Interviewer: The target is a GNAT family N-acyltransferase from Acinetobacter: MTEQELDRIGKFRLAQYQRRLPYMLSSLDPDGQDAFDQHSYHFYIQDEQHILAVVRYTPAPFELAQLLQKDQFFAVLTENNQEKTLEISRLIAADTHHYRGLMPALLLYSSLYLSLVGGYRYYITYCRADRAAKFSSFRQNVTQQQFKIPSRGEQHYLLYAGTLSSACWQGIRSAYQRRVKKNHA

The starting nanobody, numbered sequentially along its chain, is: QVQLVESGGGLVQAGASLRLSCAASGSISGIRPKSMGWYRQAPGKQRELVAAISGSDGTANYADSVKGRFTISRDRAKNMVYLQMNSLKPEDTAVYYCNFALLLRGRRESSWGQGTQVTVSS

A model of the two together, with the target as the first chain:
């Protein structure tokens, strides 16, 4: 990932968070980047030089290790799994696009690549508890534990952990269901 | 190590203007910031991004609540960043913090000032 590509992703994050999740802007430097970006894997989809969706995969050390109390963190992730675990974060789709399946396709492609090429097996992530229904790619491994991030106000978050193959599975299932619908039309 | 000092805060009436300044000093010689920006935090609220400017191309970004009223600018030679705040509202009352993001020896480092109080009375 080049510095120029990270700069483009940072601008995209700022624009999307400003419109939809302005409280998240305090978690970024003014260019829309943070200290985890340089040791992370980044994936994006674009159309004519306009980024449509992004996702970040962070190997250890994880952002969640700084956001959670120690006992909460180790309840989700054992020390044995850290070397093969990626933290998924900064999962953002543009609010002006109408492409169905964009985020599932991005997650399928990126998780498959990191599993096969990188040898990673597991993920950890989190999302707002009030958005859990929209976080369908990770539903199979919901921990049910909620937490707050003090720097992000009174929002409650859910922890998710599981295998990268579960994200691939949801992408494959969505693509198959769309193909079946086309065949009956 | 980079040290940031904000200035220009104060108590003003609604509708007034203020200009905040942020000066970088210390080990910044020969280093160009990747980005510079202003954040604010009102009592009992989360810190929020107000305005940002890119170190590379000078592109600015603003919070919706301040668009058209606030202008961020920079002086590249002096490593200064400014926030011109026009048509101030009581809702703009907060401590304003300057942030510079730098790449030092290939690592991203973020520096914060101690903040300057802006109070807007109705």

Designer: All structures and outcomes here are computed rather than measured, with each substitution's effect inferred from a model's assessment of the interface.

Interviewer: What does A60->T do in the nanobody's CDR2?

Designer: The candidate is predicted to bind more tightly, and it becomes the current lead. Threonine adds a hydroxyl and a branched side chain, but neither it nor alanine keeps a steady contact with the target, so the contacts don't explain the gain.

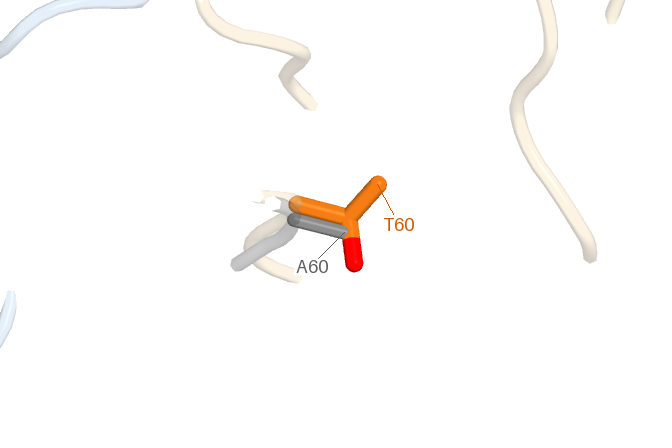
A60->T, with no target residue near enough to draw; close-ups show old side chains in gray, new ones in orange and target residues in blue. These views use one predicted model apiece and draw its polar contacts as dashes; the text follows the consensus of the predictions, so the two can differ.

Interviewer: And L103->S, in CDR3?

Designer: Predicted binding is about the same, so the lead keeps leucine. L103 rests against the target's Q38, whereas the smaller serine has no lasting contact. The binder's R108 also leaves target A35. Neither contact seems to contribute much.

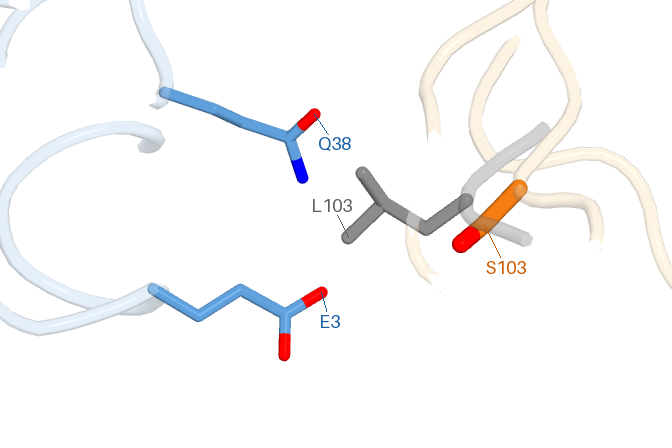
L103->S, shown with target E3 and Q38.

Interviewer: How does S110->N fare, further along CDR3?

Designer: It is predicted to bind far more weakly. The serine hydroxyl hydrogen-bonds to D29, in a loop of the target, and with asparagine the model finds no reliable binding arrangement. Asparagine can donate hydrogen bonds too, so serine's short reach and particular geometry may be what suits this spot.

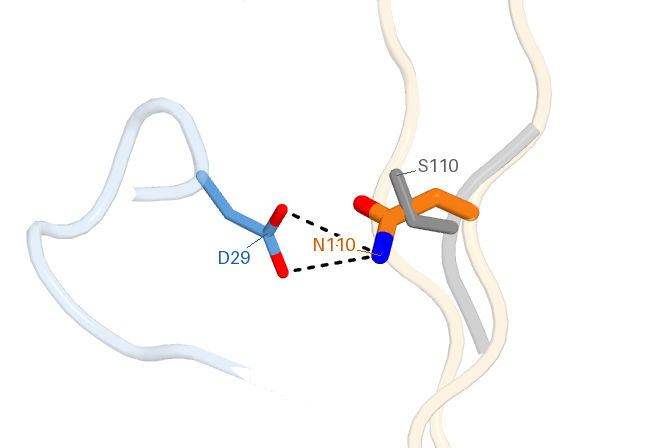
S110->N, beside target D29.

Interviewer: What about N99->R, also in CDR3?

Designer: Tighter binding is predicted, and this becomes the current lead, with T60 retained. Asparagine lies against the target's P30. Arginine preserves that contact and adds a salt bridge to target D29, although binder R108 slips off target A35. A long, positive side chain plausibly suits this loop because it can cover the proline while reaching the acid beside it.

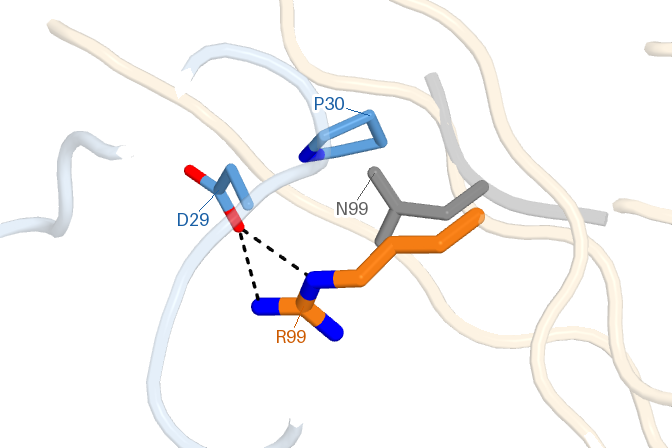
N99->R, with target D29 and P30.

Interviewer: Take S35->K, in CDR1.

Designer: This candidate is predicted to bind much more weakly. Serine sits against target P30 and D31 and hydrogen-bonds to the D31 backbone. Lysine still touches both, but loses the hydrogen bond and forms no salt bridge. The binder's K34 and A101 gain contact with D31, while its A52, A101 and G106 lose their holds on target P30, D29 and Q38, respectively. I infer that lysine is too bulky here and unsettles its neighbours.

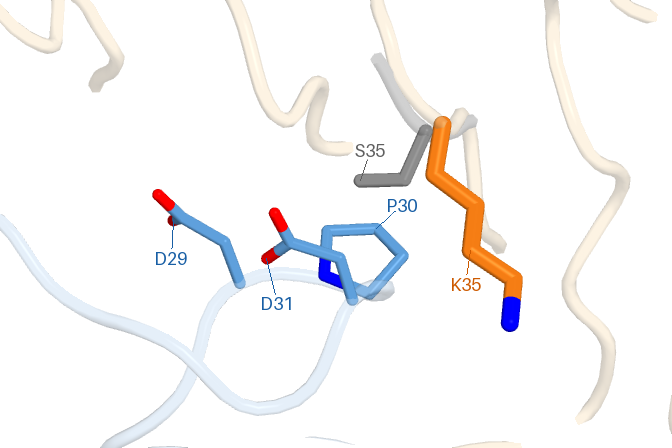
S35->K, next to target D29, P30 and D31.

Interviewer: What happens with R107->E and S110->E together in CDR3?

Designer: The pair is predicted to bind far more weakly. In the lead, R107 only grazes target Q38, and S110 hydrogen-bonds to target D29. With both glutamates, no dependable placement emerges. Adding negative charge near an acidic loop could cause repulsion, and serine's hydroxyl is gone again, but the two substitutions' effects can't be separated.

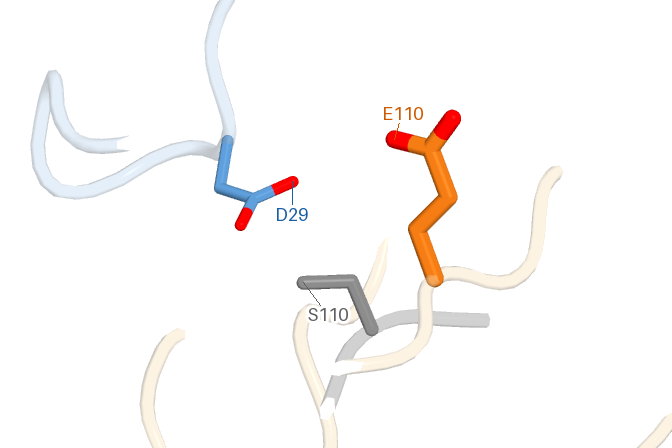
S110->E, one substitution of the pair, with target D29.

Interviewer: And A101->K, in the same loop?

Designer: Much weaker binding is predicted. Alanine nestles against target D29, and lysine forms salt bridges with both D29 and D31. Elsewhere, binder K34 loses its salt bridge to target E3 while R108 gains one, and binder G106 loses its backbone hydrogen bond to target Q38. The charge is complementary, but accommodating the long side chain may cost more than the new bridges return.

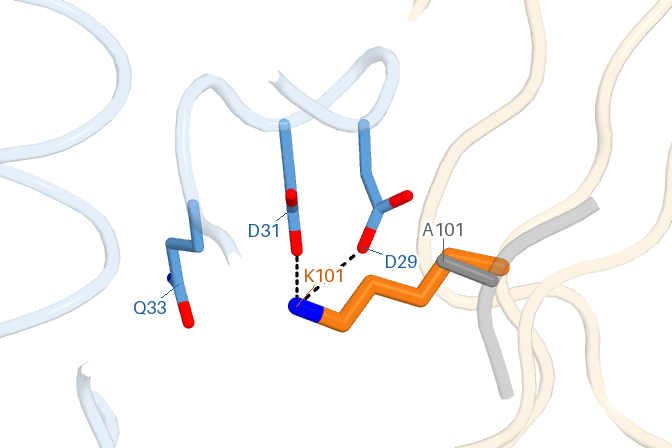
A101->K, among target D29, D31 and Q33.

Interviewer: What comes of G37->Q, in CDR1?

Designer: It is predicted to bind far more weakly. Glycine just brushes the target's P30, and with glutamine the model cannot place the binder with confidence. A residue with little contact can still matter: the absence of a side chain may leave room for the target's loop.

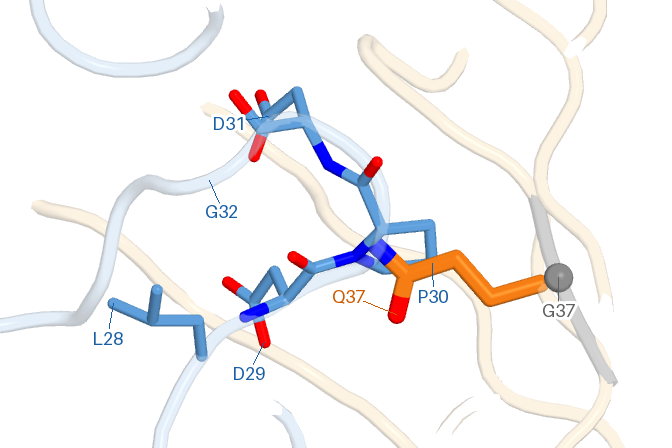
G37->Q laid onto the earlier design's pose, with target L28, D29, P30, D31 and G32.

Interviewer: How about R99->Y, in CDR3?

Designer: The prediction is for much weaker binding, so arginine stays. Tyrosine lies against target D29 and P30 but cannot reproduce arginine's salt bridge to D29. The binder shifts position, and its S35 loses both P30 and the hydrogen bond to the D31 backbone, though it makes a different one to D31. Lost charge pairing and a rigid, bulky ring probably both contribute.

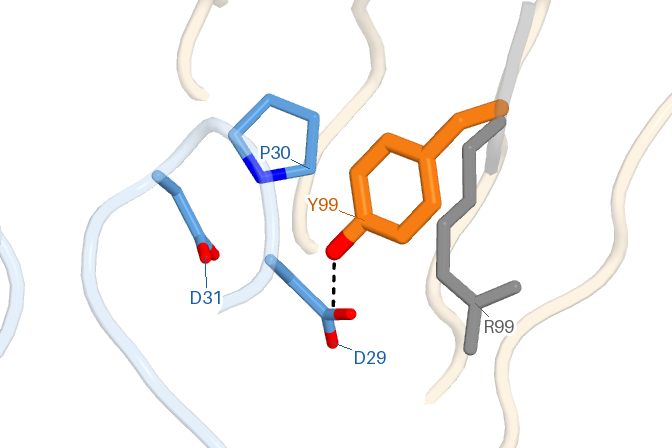
R99->Y, with the old binder laid onto the new pose and target D29, P30 and D31 drawn.

Interviewer: Does M36->L, in CDR1, make a difference?

Designer: Predicted binding is essentially unchanged, and the lead keeps methionine. Both side chains are hydrophobic and similar in size, and either residue only skims target P30, so the interface has little to respond to.

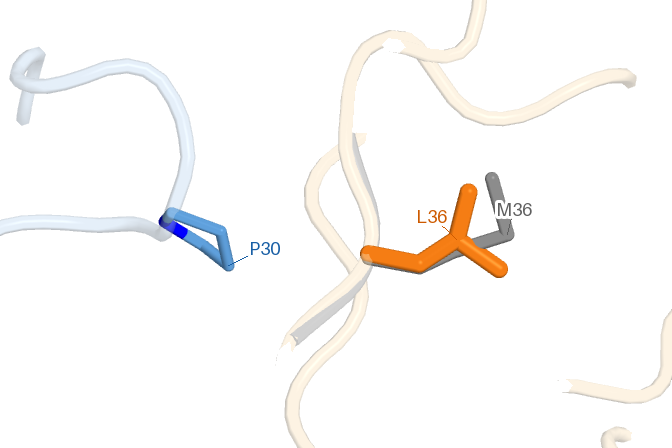
M36->L, near target P30.

Interviewer: What about S35->G in CDR1, combined with E109->S in CDR3?

Designer: This candidate is predicted to bind more tightly and becomes the current lead, adding both substitutions to T60 and R99. Glycine gives up serine's hydrogen bond to the target's D31 backbone and only lightly touches P30 and D31. Position 109 has no steady contact before or after. Elsewhere, binder R32 gains a salt bridge to target E3, K34 settles against D31, and the Y62 backbone hydrogen-bonds to Q18, while a few packing contacts go.

Extra room at 35 may help, as may removing a negative charge from a binder facing an acidic surface. Neither substitution appears alone, so neither can take the credit.

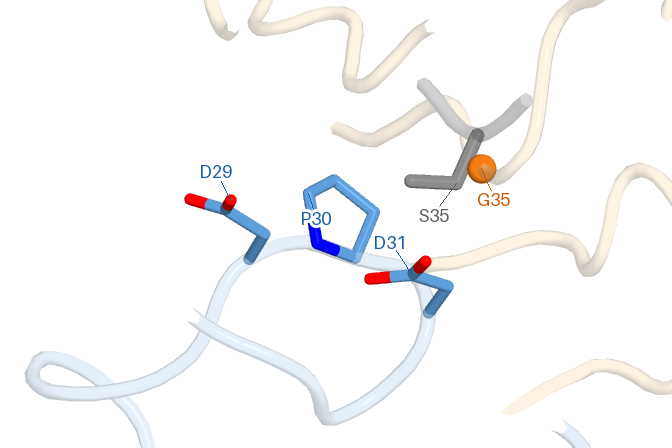
S35->G, one substitution of the pair, with target D29, P30 and D31.

Interviewer: What does G37->T do in CDR1?

Designer: It is predicted to bind much more weakly. Glycine's faint contact with target P30 gives way to a complex with no trustworthy arrangement. Threonine is smaller than glutamine yet fares similarly, suggesting that this position has very little room or needs glycine's backbone freedom.

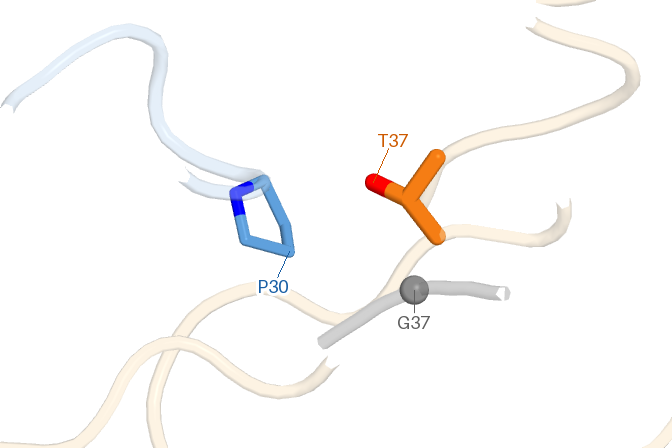
G37->T, beside target P30.

Interviewer: And S56->D in CDR2 with L103->M in CDR3?

Designer: Together they leave predicted binding about level, and neither is kept. S56 lies at the fringe of target D7 and K11, on a helix. Aspartate makes a salt bridge with K11 but also comes close to the like-charged D7, so attraction and repulsion may cancel. Leucine 103 rests on target E3 in this lead, whereas methionine only brushes E3 and Q38. Hydrogen bonds from binder Q46 and R108 also go, and the individual effects remain unresolved.

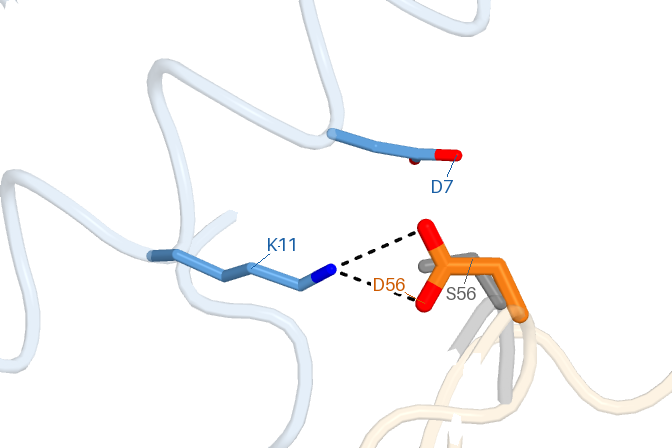
S56->D, one substitution of the pair, with target D7 and K11.

Interviewer: How does G106->P fare in CDR3?

Designer: The candidate is predicted to bind more weakly. Glycine's backbone hydrogen-bonds to target Q38, while proline loses that bond and merely grazes target A35. Binder S56 gains a hydrogen bond to D7, but the salt bridges from binder R32 to E3 and R108 to D29 disappear. Proline restricts the backbone and lacks an amide hydrogen, so it may keep CDR3 from taking its preferred shape.

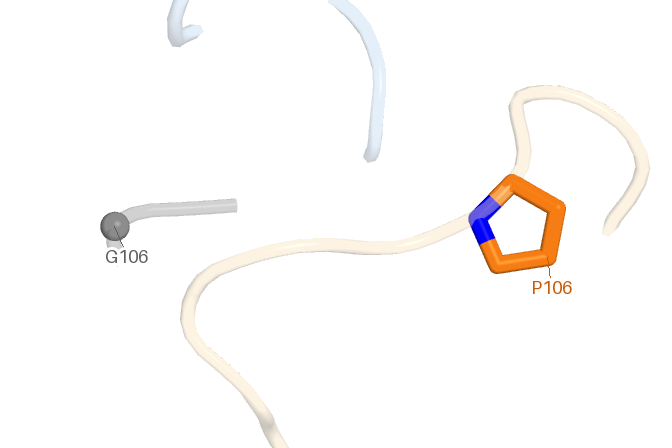
G106->P, with the old binder laid onto the new pose and no target residue near enough to draw.

Interviewer: What about L103->R, also in CDR3?

Designer: Weaker binding is predicted. Leucine simply rests on target E3, while arginine touches E3 and Q38 and makes a salt bridge with E3. However, binder R32 loses its own bridge to E3, and binder A101 moves from target D29 to D31. Arginine may just be displacing an existing partner, which would fit the milder outcomes with uncharged serine and methionine.

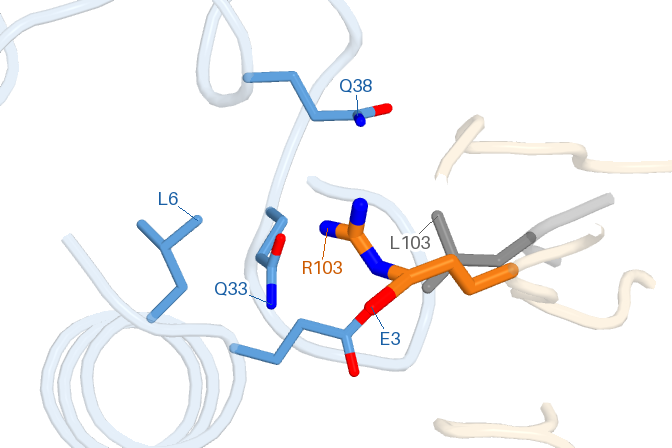
L103->R, with target E3, L6, Q33 and Q38.

Interviewer: And S54->D, in CDR2?

Designer: There is no appreciable change in predicted binding, so serine stays. Serine hardly reaches target K11, and aspartate rests against it without forming a salt bridge. Binder Q46 gains packing on target G153, while binder K34 loses some on E3. Bringing opposite charges near each other does not appear to be enough.

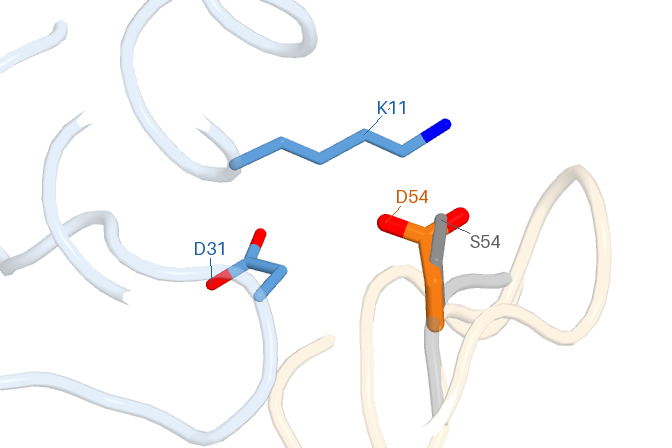
S54->D, with target K11 and D31.

Interviewer: What happens with R99->G and G106->L together in CDR3?

Designer: That candidate is predicted to bind far more weakly. Glycine at 99 loses the salt bridge to target D29 and scarcely touches P30. Leucine at 106 loses the backbone hydrogen bond to target Q38 and has no steady contact. The binder shifts, and its A101 and L103 come away from D29 and E3. Either substitution could be responsible, since other replacements at each position also weaken predicted binding.

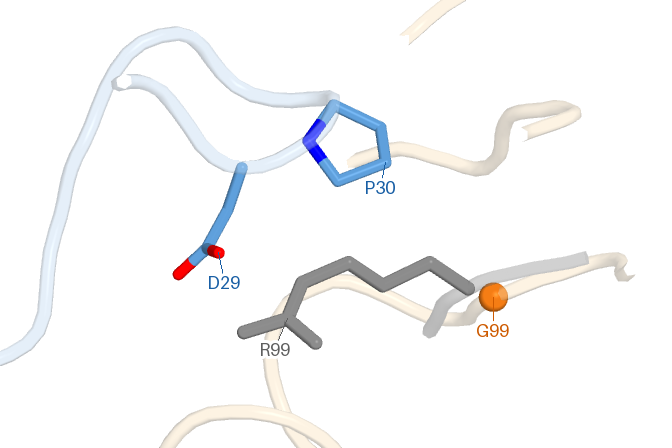
R99->G, one substitution of the pair, with target D29 and P30.

Interviewer: Which design comes out best overall?

Designer: The lead carrying S35->G, A60->T, N99->R and E109->S. It is predicted to bind far more tightly than the starting nanobody, with a confidently modelled interface.

Its sequence is: QVQLVESGGGLVQAGASLRLSCAASGSISGIRPKGMGWYRQAPGKQRELVAAISGSDGTTNYADSVKGRFTISRDRAKNMVYLQMNSLKPEDTAVYYCRFALLLRGRRSSSWGQGTQVTVSS

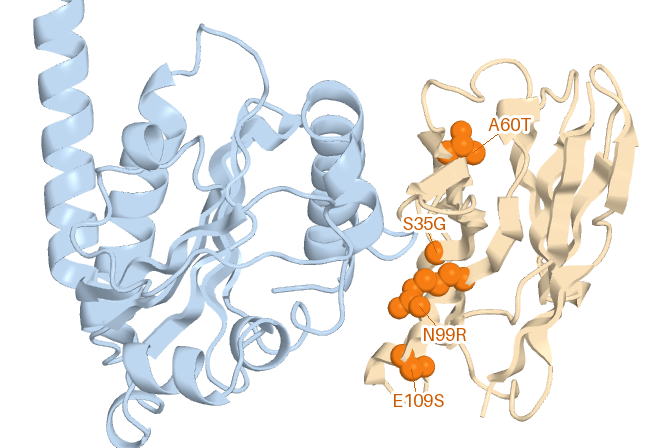
The final complex, with the target in pale blue, the binder in pale orange and side chains that differ from the start as orange spheres.

Interviewer: What does this target want from a binder?

Designer: The predictions favor a close fit around the target's acidic D29, P30 and D31 loop. That means long, positive side chains at binder positions 99 and 108, with R99 pairing with D29 and R108 with both aspartates. It also means serine's short hydroxyl at 110 for D29, and Y39 and A52 against P30. Small residues are favored nearby: glycine at 37, alanine at 101, and glycine or serine at 35. Glycine at 106 supports a backbone hydrogen bond to target Q38.

On the target's helices, the modelled interface pairs binder R32 with E3, K34 with E3 and D7, and D57 with K11. The framework adds L49 against target L25, and hydrogen bonds from Y62 to Q18 and from Q46 to G153. These roles rest on contacts alone, since no candidate substitutes those binder residues. Threonine is favored at 60 for unclear reasons, and S109 only as tested alongside G35.

The predictions argue against bulk at 35, 37 and 101, a longer side chain at 110, tyrosine at 99 and proline at 106. They also disfavor a new positive charge that disturbs existing pairings, as at 101 and 103. A salt bridge seems most useful when the surrounding contacts can stay in place.